# Fitting an antibody to the strands and helices of a bacterial methyltransferase

A surface that mixes oily and charged side chains poses an awkward problem: covering the oily ones also takes water away from their charged neighbours, which then need new partners. This site on a bacterial adenine-specific DNA-methyltransferase is such a surface, with leucine, phenylalanine and tryptophan lying among acidic and basic residues.

A script edited an antibody Fv against it, building each variant on the best design so far. All structures and binding effects here, however plausible, were computed rather than measured.

Target sequence: MKHSFARKLRREQTDVERKLWYALRDRRFQGFKFRRQQPVGTYIVDFVCFDAKLIIELDGGQHGDDAHLVYDGARSERLKADGFRVLRFWNYEVIENFDGVLEGIERVLPQTCKT

Starting design: VH: EVQLVESGGGLVQPGGSLRLSCAASGFTLSRNNMNWVRQAPGKGLEWVGEIKQKKLGSTTHYAESVKGRFTISRDDSKNSLYLQMNSLKTEDTAVYYCARLNRNDGDYVSVQSRFDPWGQGTTVTVSS VL: DIVMTQTPLSLSVTPGQPASISCKSSQSLVTSDGFQQLNWVLQKPGQSPQRLIYEAKYRSSGVPDRFSGSGSGTDFTLKISRVEAEDVGVYYCMQLLGLPTFGQGTKLEIK

Here is the predicted structure of the unmutated complex.
Amino acid sequence: MKHSFARKLRREQTDVERKLWYALRDRRFQGFKFRRQQPVGTYIVDFVCFDAKLIIELDGGQHGDDAHLVYDGARSERLKADGFRVLRFWNYEVIENFDGVLEGIERVLPQTCKT
Amino acid sequence: EVQLVESGGGLVQPGGSLRLSCAASGFTLSRNNMNWVRQAPGKGLEWVGEIKQKKLGSTTHYAESVKGRFTISRDDSKNSLYLQMNSLKTEDTAVYYCARLNRNDGDYVSVQSRFDPWGQGTTVTVSS
Amino acid sequence: DIVMTQTPLSLSVTPGQPASISCKSSQSLVTSDGFQQLNWVLQKPGQSPQRLIYEAKYRSSGVPDRFSGSGSGTDFTLKISRVEAEDVGVYYCMQLLGLPTFGQGTKLEIK
């Protein structure tokens, strides 16, 4: 294992984050401005849209062992107390059902009238 | 094609046991929260229990009416869901469906598919 | 358990006329992130249940646009703008916020 296994896991998380980022960047997603790896309060979040008060986080298997999954509920509650909505998606959802991930994000964003 | 097929229903006497199976194709059961729902003759739908996806620990939850008597399990290698029913009562007589019921778990957004599959159902009759 | 109450329990409708089904929950079905954990399910005669509406208002794939869902919190409505013969069956609301529970069902018949 050592550093090569840990480096592989970090690379896989980065690849999944990059896939979502390419769909969100440069206002590509319905004109909303998303930022990645952005400080919000005392946390660095995977993605945030400040105008929509929306944070998106991607979780991989290396943080949730086979015994049980633990996410930082205190982190989520603090971000929500600051007025943000927090959405979490599994990495495999991004890989295997990417359109579904994008639809989930779309459903919480403010609607913009096309006409 | 996404499909669920139940089997194993039949006639059993009160106090008996029966094991229902649900074979899934077109999607991975262990990545989804799976459910058993039943419908007594001439009655409405009643949720029986669930097994959470593997990344949420495969934990199970049951309706009070079946708790302690029914056990849900999943065999990932066969992509199959099971309902072990023990100490059966006449009020357990029903058509039993397996179903994927998408919902959020905490902050984890359940990615909605185009539809939530239900099987065709299998009939369990508990009668002396 | 979250109690779901449907009204009416039976509905007889002339083809082409609208139908409306009400569903009330014993507590709010909205998650902290704004998702409404309320689905509508149809069971046609002799068939398995099928999902019609999810998150209170979104139609599942293949569901005609004459079906619409509305409401929020504890009060929800399913409307059919023009009932057709193929719409007969039993309609259930179902909550997915807690351990899943169903309304009693509303049987839709054609006059």

Numbering runs sequentially along each chain, not by an antibody scheme, and antibody residues are labelled heavy or light. In the starting model, CDR-H3 lay along the target strand containing Arg88, with the other heavy loops near target Tyr92 and the light chain reaching target Leu87 and Arg107.

## 1. Heavy p.Arg31Lys

Heavy p.Arg31Lys was evaluated for its effect on binding, and the prediction was unfavorable. In CDR-H1, heavy Arg31 had rested against target Tyr92, made a backbone hydrogen bond to it and formed a salt bridge with target Glu96. Lysine kept the positive charge, so charge alone seemed insufficient. The variant could not be placed reliably, leaving the cause uncertain.

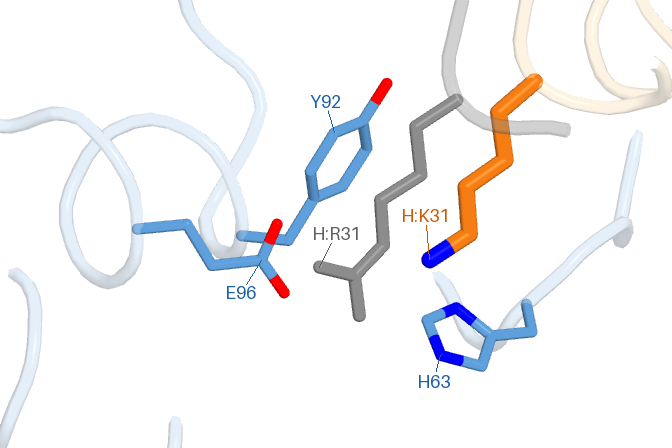
Heavy p.Arg31Lys, with the old side chain in gray, the new one in orange and target His63, Tyr92 and Glu96 in blue. Dashes in these pictures mark polar contacts in a single prediction; the text follows the consensus of the predictions, so the two can differ.

## 2. Heavy p.Gly106Leu + heavy p.Tyr108Arg

The heavy p.Gly106Leu + heavy p.Tyr108Arg variant was expected to bind more weakly than the starting design. Heavy Gly106 had only grazed target Tyr71, whereas heavy Tyr108 had hydrogen-bonded to target Asp59 and nestled among Tyr71, Arg88 and Trp90. An arginine there may have been repelled by target Arg88, but no dependable structure emerged, and either edit could have been responsible.

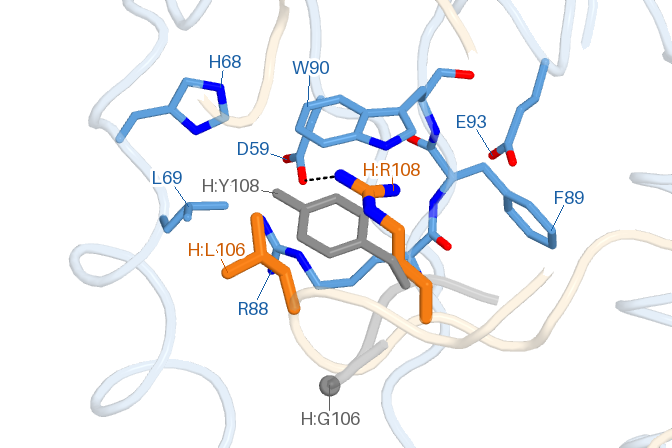
Heavy p.Gly106Leu + heavy p.Tyr108Arg, with target residues including Asp59, Arg88 and Trp90.

## 3. Heavy p.Val109Met + heavy p.Val111Thr

Once heavy p.Val109Met + heavy p.Val111Thr was made, the predicted interaction stayed about as strong as before. Heavy Met109 kept valine's contacts with target Leu87, Arg88 and Phe89 and stretched to Gly104 and Val108. Heavy Thr111 added hydrogen bonds to target Glu93 and Asn97. However, heavy Leu56 lost target Trp90 and light Asp33 lost target Leu87, perhaps cancelling the gains. The starting design stayed.

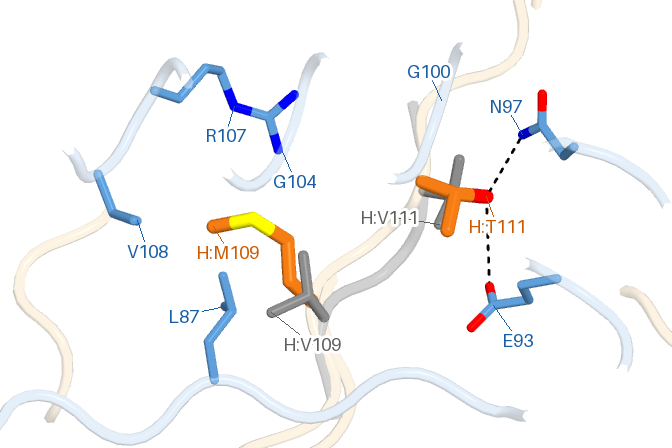
Heavy p.Val109Met + heavy p.Val111Thr, with target residues including Leu87, Glu93, Asn97 and Val108.

## 4. Heavy p.Tyr108Glu + light p.Ser32Glu

Edited by heavy p.Tyr108Glu + light p.Ser32Glu, the antibody was predicted to bind less strongly. Light Ser32 had merely brushed target Lys80. The heavy edit removed an aromatic ring and swapped the hydrogen-bond partner of target Asp59 for another acid, a plausible mismatch. With no trustworthy placement and both edits made together, that remained a guess.

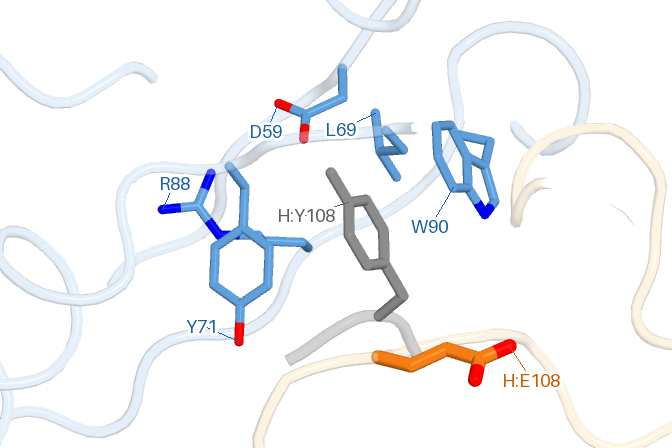
Heavy p.Tyr108Glu, laid onto the earlier design's pose, with target Asp59, Tyr71, Arg88 and Trp90.

## 5. Heavy p.Lys55Pro

Modelling suggested that heavy p.Lys55Pro greatly enhanced recognition of the target. In CDR-H2, heavy Lys55 had leaned on target Trp90 and Tyr92 without forming a salt bridge. Proline kept both contacts and added target Gly61. Its compact, uncharged ring probably suited the aromatic surface, and it may also have stiffened the loop. This became the best design so far.

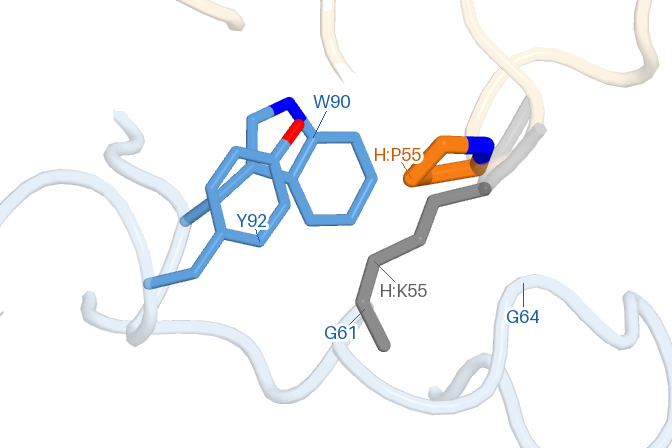
Heavy p.Lys55Pro, with target Gly61, Gly64, Trp90 and Tyr92.

## 6. Light p.Ser32Trp

When light p.Ser32Trp was evaluated, the predicted effect on binding was strongly unfavorable. Light Ser32, in CDR-L1, had made no lasting contact. Tryptophan spread across target Lys80, Arg85, Val86 and Leu87, but packing was lost between light Phe35 and target Leu87, and between light Glu55 and target Arg107. The bulky ring apparently gained its contacts at its neighbours' expense.

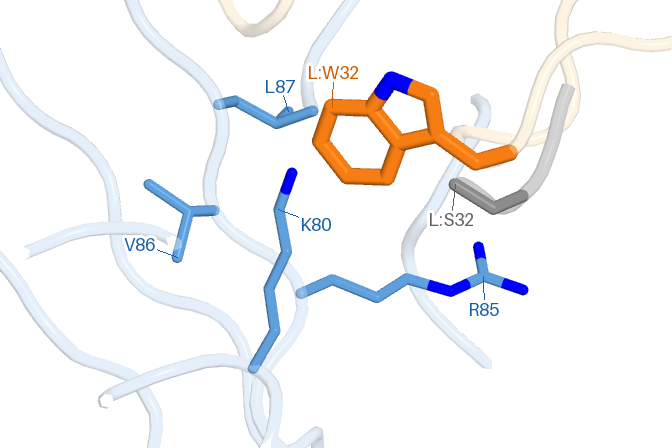
Light p.Ser32Trp, with target Lys80, Arg85, Val86 and Leu87.

## 7. Heavy p.Arg31His + light p.Glu55Asp

The heavy p.Arg31His + light p.Glu55Asp variant was expected to bind more strongly than the best design so far. Heavy His31 stayed against target Tyr92 and traded the salt bridge with target Glu96 for packing and a hydrogen bond. In CDR-L2, light Asp55 held the salt bridge to target Arg107 with a shorter side chain. Light Phe35 lost touch with target Leu87.

Shorter side chains give up less freedom on binding, which may have helped, though neither edit could be credited alone. Both were carried forward.

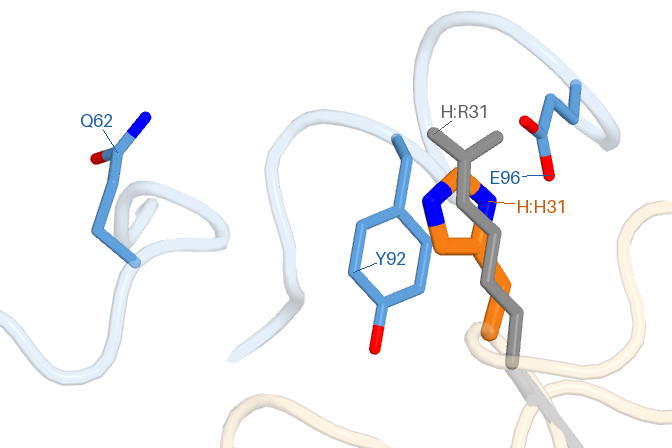
Heavy p.Arg31His, with target Gln62, Tyr92 and Glu96.

## 8. Light p.Asp33Asn

Once light p.Asp33Asn was made, the computed interaction was strengthened. Light Asp33 had sat against target Leu87. Asparagine did too, and added a hydrogen bond to the backbone of target Val86, while light Phe35 regained target Leu87. An amide can donate a hydrogen bond and is easier to bury beside leucine than a carboxylate, which probably explained the gain. The edit was kept.

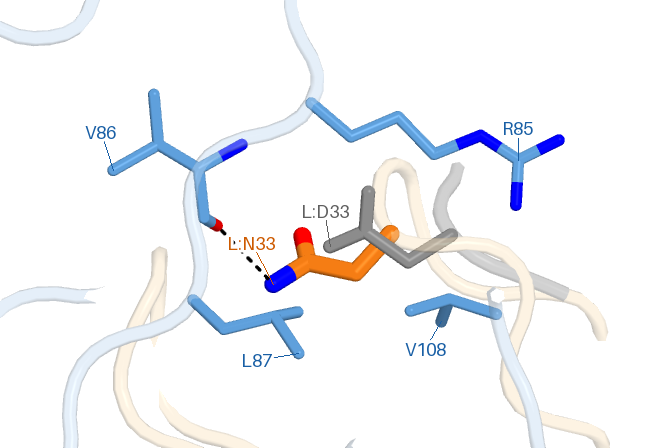
Light p.Asp33Asn, with target Arg85, Val86, Leu87 and Val108.

## 9. Heavy p.Tyr108Gly + light p.Tyr54Lys

With heavy p.Tyr108Gly + light p.Tyr54Lys, the antibody was predicted to bind far less strongly. Heavy Gly108 abandoned target Asp59 and Trp90 and scarcely reached Arg88, which also lost its salt bridge with heavy Asp107. Light Tyr54, a framework residue, had hydrogen-bonded to target Glu103 and lain against Arg107. Lysine paired with target Glu103 but brought a like charge near Arg107.

Both the missing heavy-chain ring and the repulsion could have hurt, despite a new salt bridge from heavy Arg114 to target Asp99.

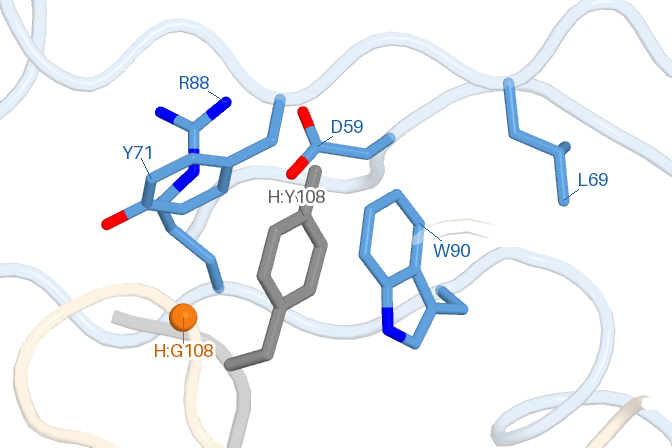
Heavy p.Tyr108Gly, with target Asp59, Tyr71, Arg88 and Trp90.

## 10. Heavy p.Asp107Gln + heavy p.Val111Thr

Modelling suggested that heavy p.Asp107Gln + heavy p.Val111Thr severely hindered recognition. Heavy Asp107 had formed salt bridges with target Lys80 and Arg88, hydrogen-bonded to Ser76 and paired backbones with Arg88. Glutamine instead met target Leu69, Asp72 and Gly73. Heavy Thr111 again bonded to target Glu93 and Asn97, and light Ser32 to target Lys80. The lost charge pairing looked costly, though this variant could not separate the edits.

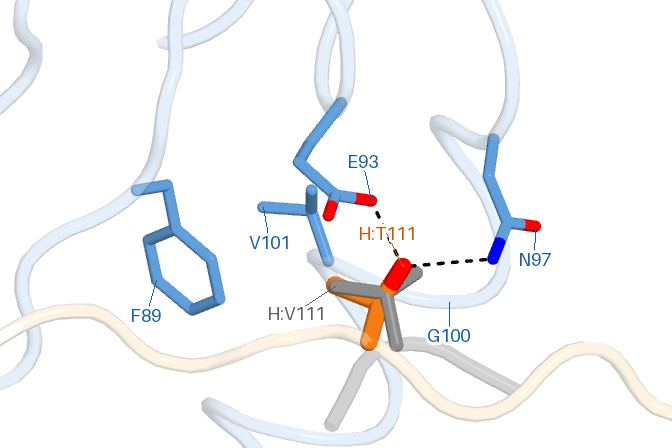
Heavy p.Val111Thr, with target Phe89, Glu93, Asn97, Gly100 and Val101.

## 11. Light p.Tyr58Arg

Light p.Tyr58Arg was evaluated, and its predicted effect on binding was about neutral. In CDR-L2, light Tyr58 had rested on target Arg107. Arginine touched target Glu103 and formed a salt bridge with Glu106, but sat close to the positive Arg107. Attraction and repulsion may have balanced, and the tyrosine was retained.

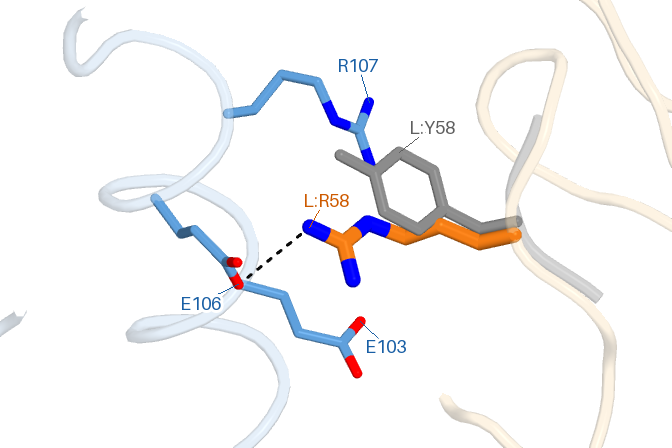
Light p.Tyr58Arg, with target Glu103, Glu106 and Arg107.

## 12. Heavy p.Asp107Phe

The heavy p.Asp107Phe variant was expected to show weaker binding than the best design so far. Phenylalanine lay against target Asp72, Gly73 and Arg88 but made none of aspartate's salt bridges or hydrogen bonds. Light Asn33 also lost its bond to target Val86. Nonpolar bulk seemed a poor substitute for an acid at this basic patch.

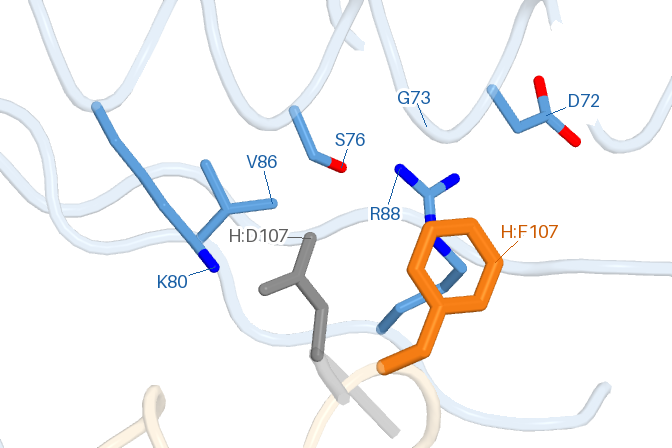
Heavy p.Asp107Phe, with target residues including Asp72, Ser76, Lys80 and Arg88.

## 13. Light p.Phe35Trp

Once light p.Phe35Trp was made, the modelled interaction was badly undermined. Light Phe35 had spanned target Leu87 on the strand and Gly104, Arg107 and Val108 on the helix. Tryptophan kept only the helix contacts. Hydrogen bonds from heavy Gln53 to target Trp90 and from light Asn33 to target Val86 also vanished, suggesting that the larger ring unsettled the wider interface.

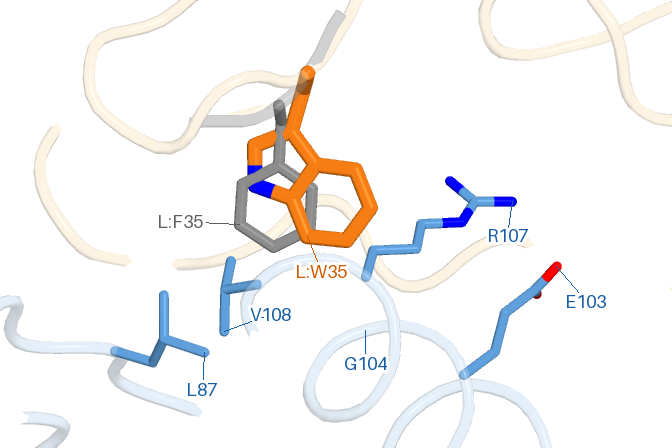
Light p.Phe35Trp, with target Leu87, Gly104, Arg107 and Val108.

## 14. Heavy p.Asp107Gln

Edited by heavy p.Asp107Gln alone, the antibody was predicted to bind less strongly. Glutamine simply rested on target Ser76, without aspartate's salt bridges or backbone pairing. Heavy Val111 lost target Val101, and light Asn33 its bond to target Val86. The drop was smaller than in variant 10, suggesting that heavy Thr111 had added to the penalty there.

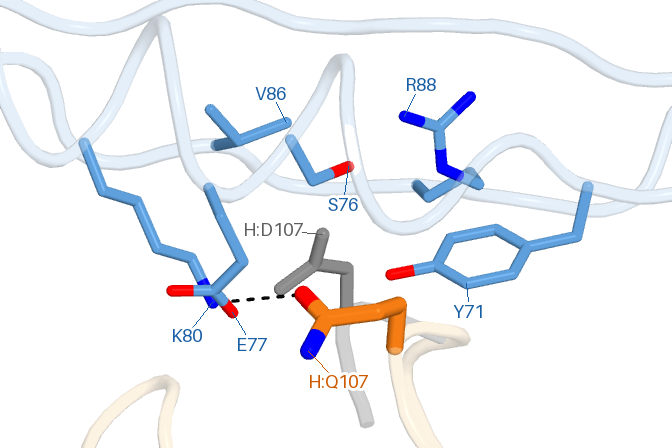
Heavy p.Asp107Gln, with target residues including Ser76, Lys80, Val86 and Arg88.

## The best design overall

Variant 8 ranked highest, with predicted binding far better than the start's and a confidently modelled interface. It carried heavy p.Arg31His + heavy p.Lys55Pro + light p.Asp33Asn + light p.Glu55Asp.

Final design: VH: EVQLVESGGGLVQPGGSLRLSCAASGFTLSHNNMNWVRQAPGKGLEWVGEIKQKPLGSTTHYAESVKGRFTISRDDSKNSLYLQMNSLKTEDTAVYYCARLNRNDGDYVSVQSRFDPWGQGTTVTVSS VL: DIVMTQTPLSLSVTPGQPASISCKSSQSLVTSNGFQQLNWVLQKPGQSPQRLIYDAKYRSSGVPDRFSGSGSGTDFTLKISRVEAEDVGVYYCMQLLGLPTFGQGTKLEIK

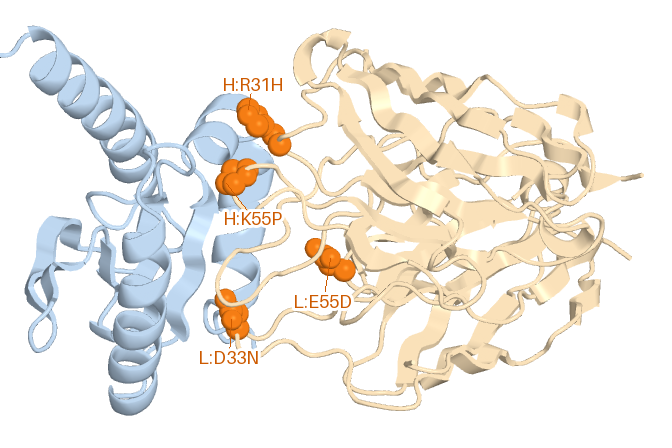
The final complex, with the target in pale blue, the antibody in pale orange and side chains that differ from the start as orange spheres.

## What this target wants from a binder

The predictions favored CDR-H3 paired with the target strand. Heavy Asp107 supplied a short acid for target Lys80 and Arg88, and heavy Tyr108 offered a hydroxyl to target Asp59 and a ring to Trp90. Every variant lacking that tyrosine fared worse, though each carried another edit. Valines sufficed at heavy 109 and 111, around target Phe89.

Around this core, the models preferred compact residues: proline at heavy 55 against target Trp90 and Tyr92, a neutral amide at light 33 for the target backbone and, tested only together, histidine at heavy 31 and aspartate at light 55, facing target Glu96 and Arg107 respectively. Phenylalanine at light 35 fitted between strand and helix.

The predictions argued against tryptophan at light 32 or 35, lysine at heavy 31 and removing the charge at heavy 107. Extra contacts brought no predicted gain when they displaced existing packing with a larger side chain or set a positive charge beside target Arg107.